Designing a minibinder against a DUF86 protein from Herbaspirillum

The target, a Herbaspirillum DUF86 domain-containing protein or one domain of it: MLNSHAQDIASRYMLIVTRLAEMAGANLIVGDLVRAATRNCLVAMHAAGAECAEIRRWVGGLIGEHISSSAIPNARAMDTWVNARNHMEFLLFIEEHDELAGRAGFNAQRAKTFH

The starting design, a 92-residue minibinder: MSEKEEAVAKSTFNVVLPLVKFAFENGLFDQIFEILKELLKASPPELVLKFLKKKAEEMEEEGEDDDEDDEGFIEFYKIFIEKIETYLEEEE

Predicted structure:
């Protein structure tokens, strides 16, 4: 069962991606922001005690339901949500492999992004 | 628990900085600040501020001979930090 703090983090993330997808629909380039926000969500949920399987089920379910709702107005907004889901799956694969190797999860060394 | 908190705060900083750049370039102040509020609720805000202020010092040290857009962004970025500080005080 996903704890309520982790659920709140996921809900805030869904709001953030909704806003970014609207901006993508208005022809703004948000891909790097979406990827950074997705990593932040997973790092925060993991720090709150969520396991990778719980994160995948909960956040993946929320994104999947949103994509299926047909409420998304155009292809750029849709691509934004698909990219969010794909990046989440990528980060979870990385985290799961780090756990099997005994490394610290969501290691900052792998986030060689803007400093 | 400070390692987990630092990881969350560092991750948040890596979202906030590009968000501020995005707001500066596109004039989306209110929308971006609302996103920032959501990010801060999921993160240790004092640590995020520390990273943001350290970055401001770094930009000032390197920015004197850079192009005009960098100077405007540094000023905007500092104003954005002050807005964050005001927001956090109002929550107390």
């Amino acid at each position: 069962m996903l704890n309520s703090h982790a659920q709140d983090i996921a809900s805030r993330y869904m709001l953030i991606v909704t806003r970014l997808a609207e901006m993508a629909g208005a022809n703004l380039i948000v891909g790097d922001l979406v990827r950074a926000a997705t990593r932040n969500c997973l790092v925060a949920m993991h720090a709150a005690g969520a396991e990778c399987a719980e994160i995948r089920r909960w956040v993946g379910g929320l994104i999947g339901e949103h994509i299926s709702s047909s409420a998304i107005p155009n292809a750029r907004a849709m691509d934004t949500w698909v990219n969010a889901r794909n990046h989440m799956e990528f980060l979870l694969f990385i985290e799961e492999h780090d756990e099997l190797a005994g490394r610290a999860g969501f290691n900052a060394q792998r986030a060689k992004t803007f400093h | 628990m400070s390692e987990k908190e630092e990881a969350v705060a560092k991750s948040t900083f890596n979202v906030v900085l590009p968000l501020v750049k995005f707001a500066f370039e596109n004039g989306l102040f209110d929308q971006i600040f609302e996103i920032l509020k959501e990010l801060l609720k999921a993160s240790p805000p004092e640590l995020v501020l520390k990273f943001l202020k350290k970055k401001a010092e770094e930009m000032e040290e390197e920015g004197e001979d850079d192009d005009e857009d960098d100077e405007g962004f540094i000023e905007f970025y500092k104003i954005f930090i002050e807005k964050i500080e005001t927001y956090l005080e109002e929550e107390e």

The site is mostly helical. One target stretch presents Ile9, Arg12, Leu15, Ile16, Arg19, Leu20 and Met23, mainly to the binder's second helix. After a loop carrying Leu28, Ile29 and Val30, another presents Leu33, Ala36, Ala37, Asn40, Val43, Ala44 and Ala47 to the binder's first helix.

All structures and binding effects here come from computation, not experiment. Every substitution is in the binder, and each mutant is made from and compared with the parent, the best design so far.

1. What do A7R and T12S do to the first helix? The mutant ties with the parent in silico. Ala7 only grazes target Val43, while arginine rests against it and reaches target Gly105. Serine keeps the hydrogen bond that Thr12 makes to target Asn40, which suggests that the threonine's methyl group is dispensable.

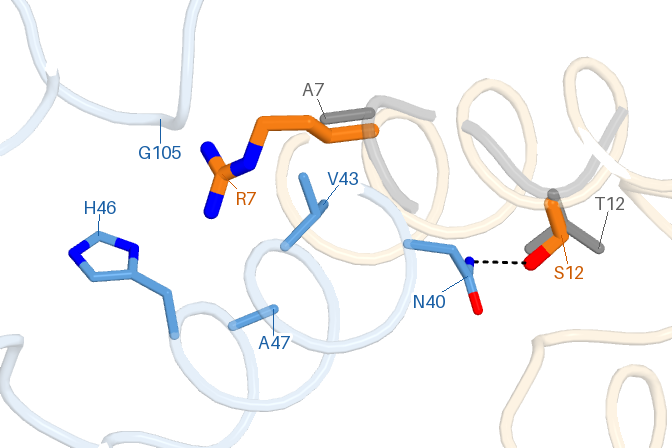
A7R and T12S near target Asn40, Val43 and Gly105, with old side chains in gray, new ones in orange and target residues in blue. These views use one predicted model apiece and draw its polar contacts as dashes; the description keeps to bonds found in a majority of the models.

2. How does the first helix take K4V and K21W? Predicted performance stays level. Valine leans on target Ala47 just as Lys4 does, so that contact seems to need no charge. Neither lysine nor tryptophan at binder position 21 stays in touch with the target.

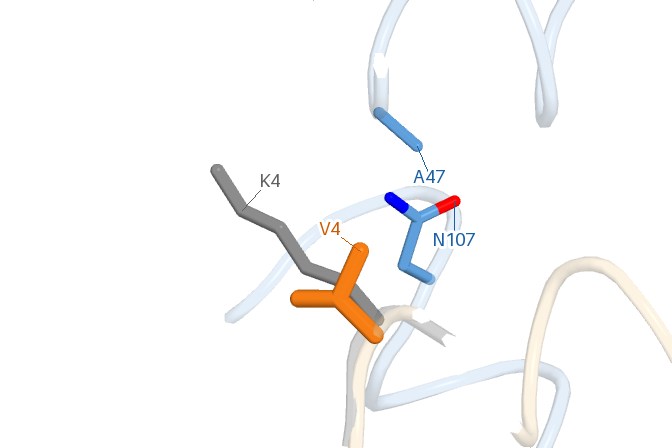
K4V with target Ala47 and Asn107.

3. What about F13A in the first helix and L39Y in the second? Together they make no real difference in silico. Binder position 13 is off the interface either way. Tyrosine keeps Leu39's contact with target Ile16 and extends to target Ala37 and Asn40, while the binder's Val15 loses Ala37. There appears to be room for a ring, but no net reward.

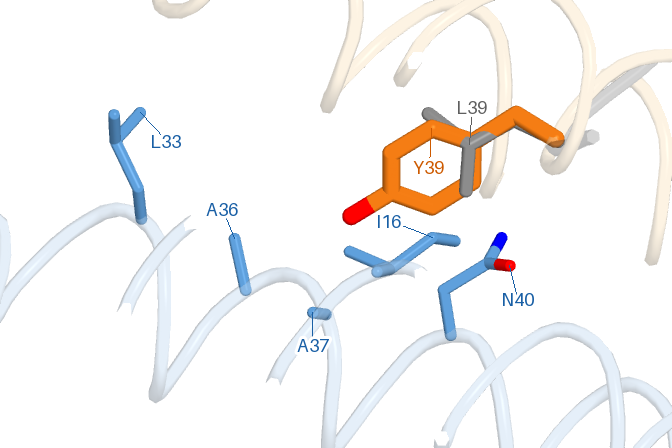
L39Y with target Ile16, Ala37 and Asn40.

4. What happens with T12V and A42S? This mutant underperforms in silico. Valine has threonine's shape without its hydroxyl, and the hydrogen bond to target Asn40 disappears. In the second helix, Ala42 sits against target Ile9, whereas serine only brushes Ile9 and Arg12. The salt bridge from binder Glu38 to target Arg12 also goes. Losing these polar links may explain the decline, though either substitution could be responsible.

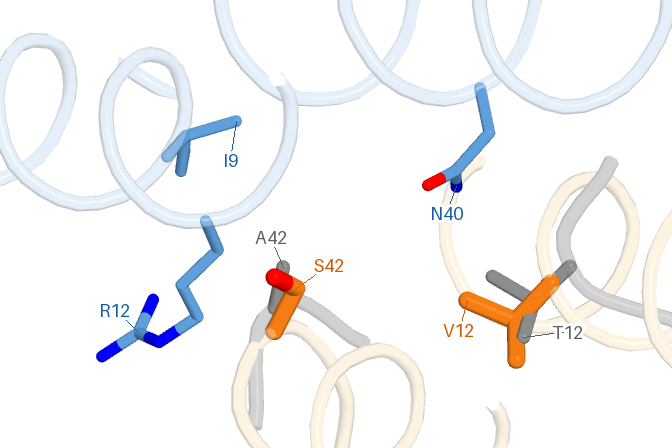
T12V and A42S with target Ile9, Arg12 and Asn40.

5. Where do F22R and L39N lead? The mutant underperforms by a wide margin in silico, and no reliable binding arrangement emerges. In the parent, Phe22 nestles among target Met23, Leu28, Val30 and Leu33, and Leu39 covers target Ile16. Charged and polar groups are costly to bury against such greasy surfaces, which probably accounts for the result.

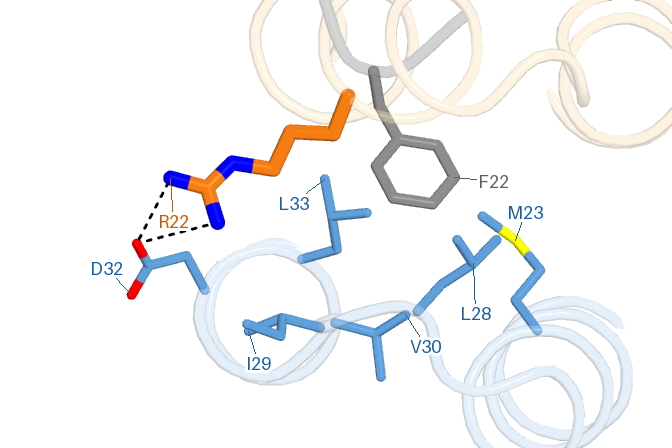
F22R with target Met23, Leu28, Val30 and Leu33.

6. Does it matter if valine and isoleucine trade places, in V8I and I35V? It does, and the mutant underperforms in silico. The larger residue at binder position 8 shifts from target Val43 and Ala44 to Ala44 and Ala47. The smaller one at 35 keeps target Ile16 and Arg19 but loses Leu20. Both remain hydrophobic, so exact fit seems to matter at one position or both.

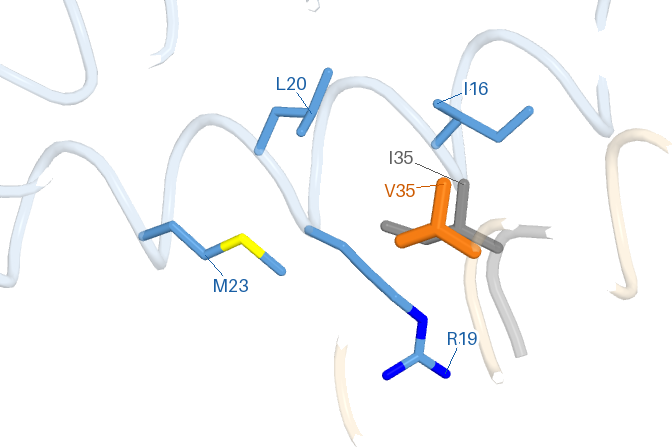
I35V with target Ile16, Arg19 and Leu20.

7. What comes of A7L and V16I, both in the first helix? The pair outperforms the parent in silico and is carried forward. Leu7, like the alanine before it, only skims target Val43, and binder position 16 has no lasting target contact with either side chain. The contacts do not explain the gain.

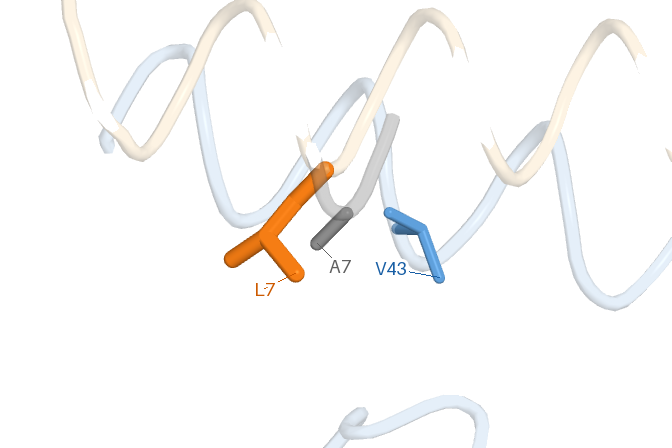
A7L with target Val43.

8. How do V8Y and I35E fare? They underperform severely in silico, leaving the binder's placement uncertain. The parent's Val8 lies against little Ala44 on the target, where a tyrosine ring may not fit. Its Ile35 spans target Ile16, Arg19 and Leu20. Glutamate could in principle pair with that arginine, but it would also put a charge beside two hydrophobic side chains.

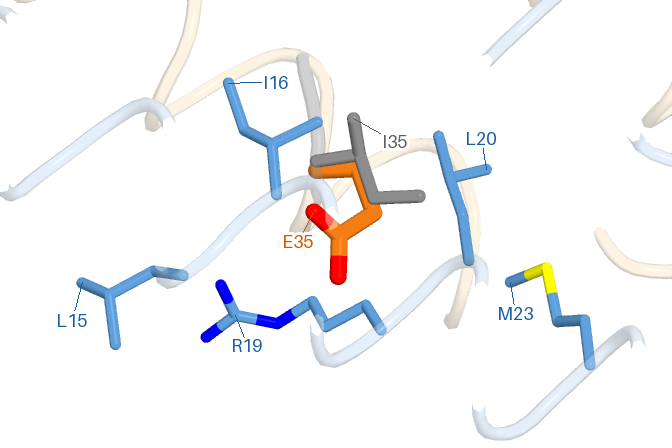
I35E, laid onto the parent's pose, with target Ile16, Arg19 and Leu20.

9. What is the effect of L19K and E38D? The mutant falls far behind in silico, with no dependable model of the complex. In the parent, Leu19 meets target Leu33, a hydrophobic pairing that lysine would likely disturb. Glu38 forms a salt bridge with target Arg12 and lies along Ile16, and the shorter aspartate may struggle to do both. The two effects cannot be separated here.

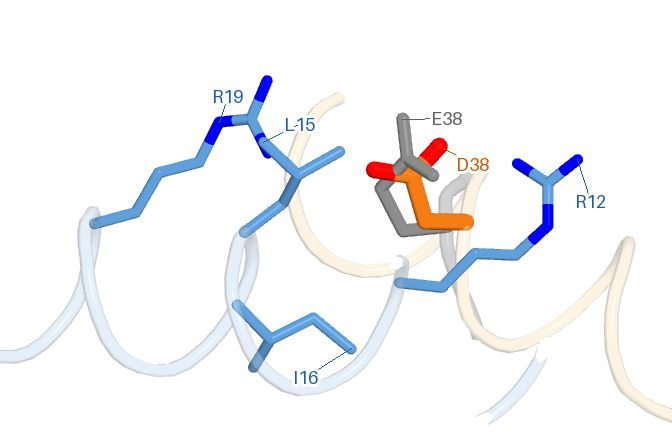
E38D, laid onto the parent's pose, with target Arg12 and Ile16.

10. What if the first helix takes L7Y and T12M? It underperforms heavily in silico. Where Leu7 just grazes target Val43, tyrosine presses against Val43, Phe106 and Asn107 and hydrogen-bonds to the Phe106 backbone. Methionine, however, gives up Thr12's hydrogen bond and hardly meets target Asn40. That loss echoes mutant 4, though the tyrosine could be costly too despite its new contacts.

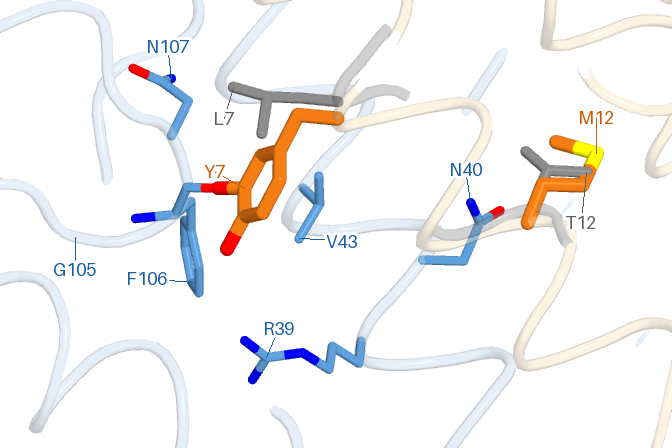
L7Y and T12M with target Asn40, Val43, Phe106 and Asn107.

11. How does S11T play out alongside F33W? The combination underperforms in silico. Threonine preserves Ser11's hydrogen bond to target Asn40 and its contact with Val43, and fits more closely against Asn40. Binder position 33, in the second helix, stays clear of the target with either ring. Nothing in these contacts accounts for the drop.

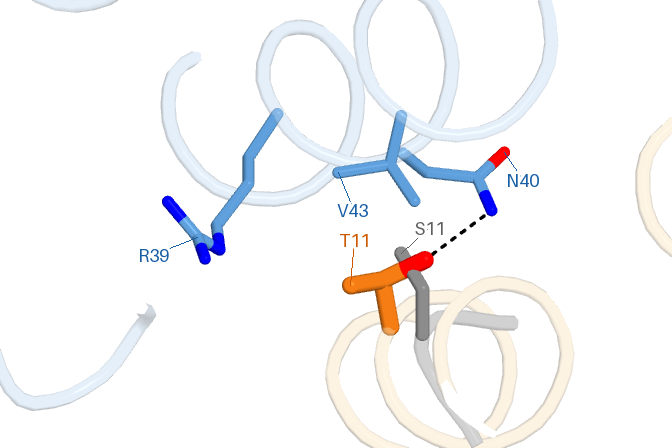
S11T with target Asn40 and Val43.

12. And L7Y paired with F22Y? This mutant underperforms sharply in silico. Tyr7 lies more firmly against target Val43 than leucine does. Tyr22 keeps target Leu33 but trades Phe22's contacts with Leu28 and Val30 for Met23 and Ile29, hydrogen-bonding to the Ile29 backbone. The hydroxyl may draw the ring out of a better seat, but L7Y, shared with mutant 10, is also a suspect.

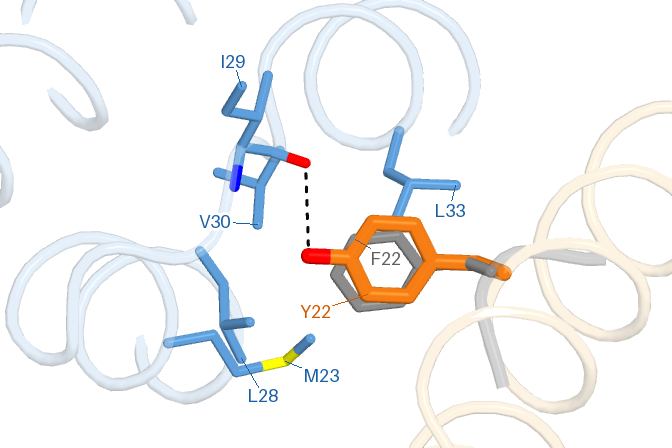
F22Y with target Met23, Leu28, Ile29, Val30 and Leu33.

13. What do L17Y and A42M bring? The mutant outperforms in silico and becomes the parent. Binder position 17 remains off the interface. Ala42 makes only glancing contact with target Ile9 and Arg12, whereas methionine settles against Arg12, Asn40 and Cys41. Binder Phe22 also regains target Met23, though binder Ile35 loses Leu20. A flexible hydrophobic chain bridging both target stretches is a plausible source of the gain, but Tyr17 may contribute indirectly.

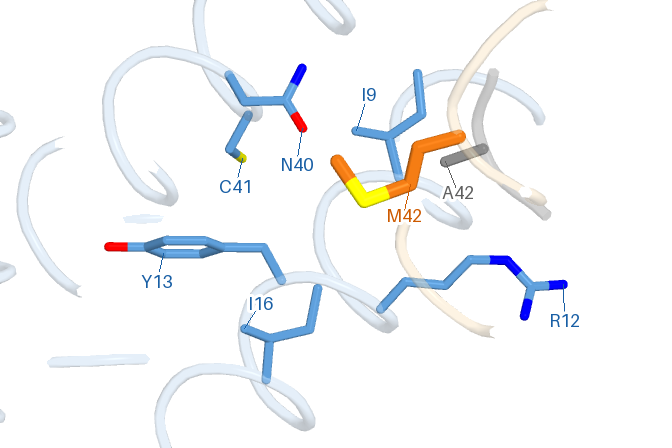
A42M with target Arg12, Asn40 and Cys41.

14. What follows from S11L and V15Q? The design underperforms by a long way in silico. Ser11 hydrogen-bonds to both the side chain and backbone of target Asn40, while leucine keeps only the contact with Val43. Glutamine stays against target Ala36 and Ala37 but loses Val15's contact with Asn40. Both positions thus let go of the same asparagine, a likely reason for the fall.

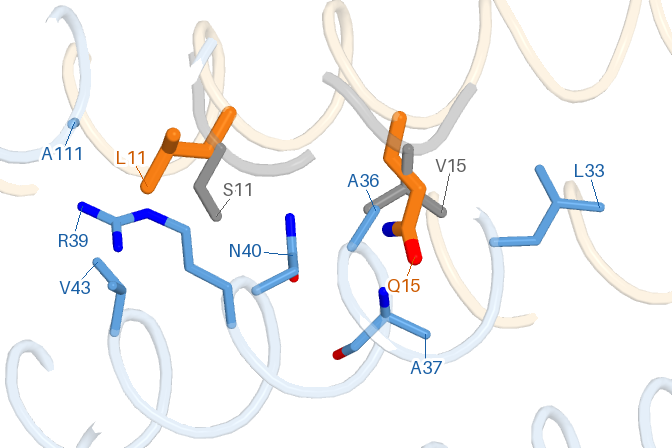
S11L and V15Q with target Ala36, Ala37, Asn40 and Val43.

15. How do S11T and F33W behave in the current parent? This time they roughly match it in silico. Thr11 still lies against target Asn40 and Val43, though without serine's hydrogen bonds, and Trp33 stays away from the target. Contacts gained elsewhere, including binder Ile35 with target Leu20, may compensate. Set beside mutant 11, this suggests the pair's effect depends on its background.

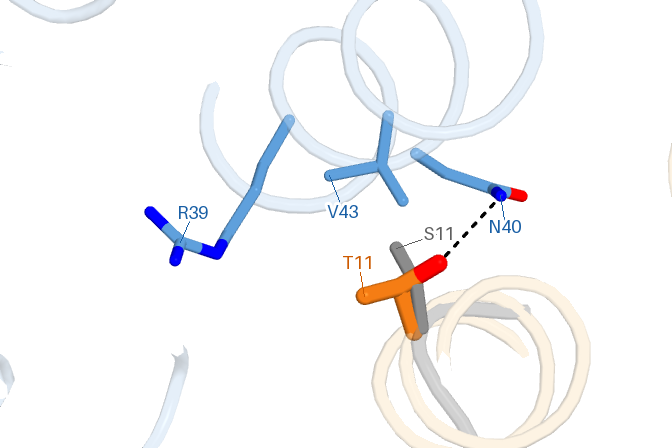
S11T with target Arg39, Asn40 and Val43.

16. What if S11T comes with K10Q? Again the computed result is a draw. Threonine keeps a hydrogen bond to the side chain of target Asn40 and the contact with Val43, losing the bond to the Asn40 backbone. Neither Lys10 nor its replacement engages the target. Threonine looks tolerable at binder position 11 in this parent, with no sign of an advantage.

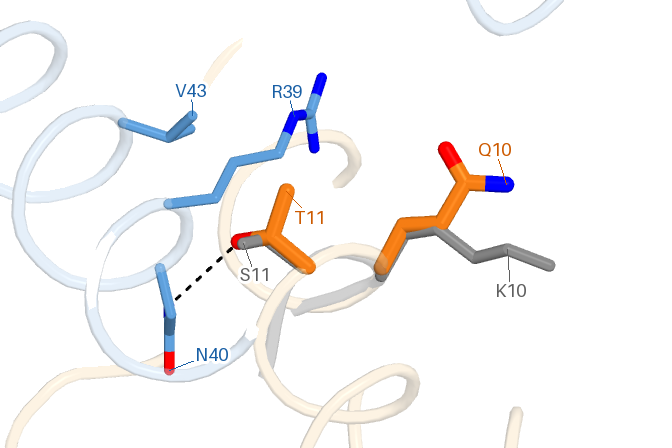
S11T and K10Q near target Asn40 and Val43.

17. Does K10Q with Q31E change anything? Very little, in silico. Gln10 faintly touches target Ala108, and binder position 31 grazes target Met23 as either glutamine or glutamate. Both lie at the rim, where water can presumably accommodate a change of charge.

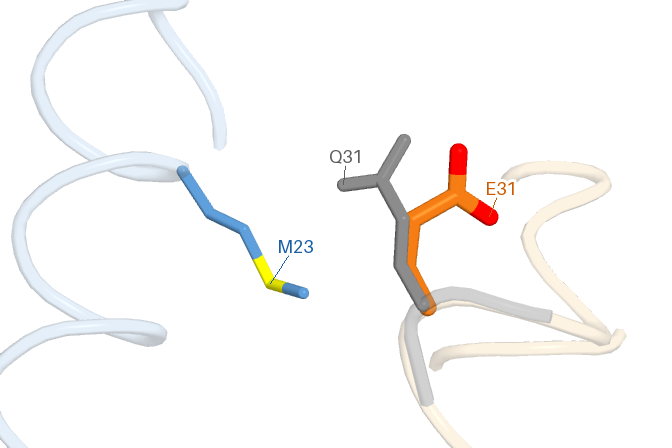
Q31E with target Met23.

18. How does the first helix respond to L19E and F22K? The mutant underperforms drastically in silico. Glutamate still lies against target Leu33, but puts a charge where Leu19 offers hydrocarbon. Lysine abandons Phe22's cluster of target Met23, Leu28, Val30 and Leu33 and only brushes Asp32. With mutants 5 and 9, this suggests that the patch rejects charge, although each substitution comes with a partner.

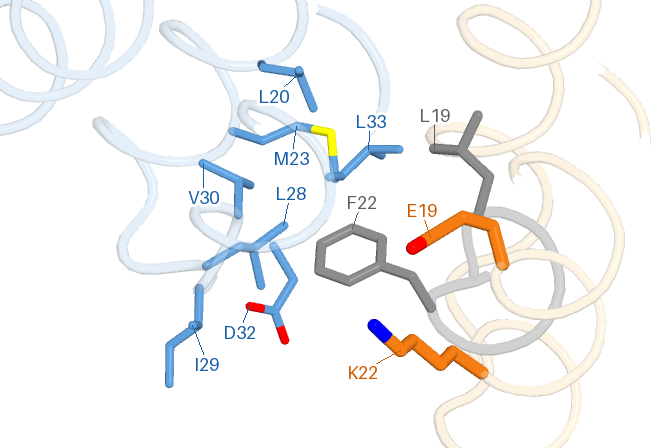
L19E and F22K with target Met23, Leu28, Val30, Asp32 and Leu33.

19. What about L52A and K54E, in the third helix? The mutant is on a par with the parent in silico. Neither position holds a contact with the target before or after, which fits the lack of effect.

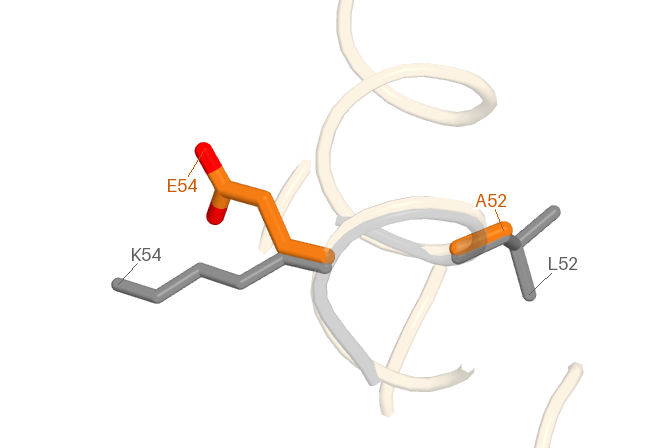
L52A and K54E, with no target residue close enough to be drawn.

The best design overall is mutant 13, which carries A7L, V16I, L17Y and A42M. It outperforms the start in silico, and its interface is predicted with confidence.

Its sequence: MSEKEELVAKSTFNVIYPLVKFAFENGLFDQIFEILKELLKMSPPELVLKFLKKKAEEMEEEGEDDDEDDEGFIEFYKIFIEKIETYLEEEE

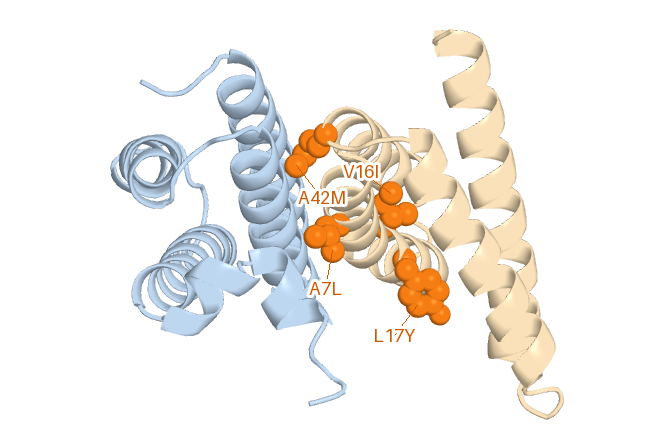
The final complex, with the target in pale blue, the binder in pale orange and side chains that differ from the start as orange spheres.

So what does this target want? Since the substitutions come in pairs, the lessons for single positions are inferences. Around target Asn40, the predictions favor small hydroxyl side chains, serine at binder position 11 and threonine or serine at 12, with a compact valine at 15. At the hydrophobic patch around target Leu33 and the neighboring loop, they favor the binder's Leu19 and Phe22. Binder Val8 suits the surface at target Val43 and Ala44.

On the binder's second helix, the predictions favor Ile35 and a large, mostly nonpolar residue at 39 over target Ile16, Glu38 paired with target Arg12, and Met42 reaching across to target Asn40 and Cys41. They also favor Leu7 with Ile16, and Tyr17 alongside Met42, in the binder, even though these three scarcely meet the target, if at all.

The changes to avoid, by these predictions, are charge at binder positions 19, 22 and 35, loss of the hydroxyl at 11 or 12, and extra bulk at 8. Asparagine at 39, aspartate at 38 and tyrosine at 7 or 22 also appear only in mutants that fall far behind. Added contacts at the rim do not by themselves make a better predicted binder.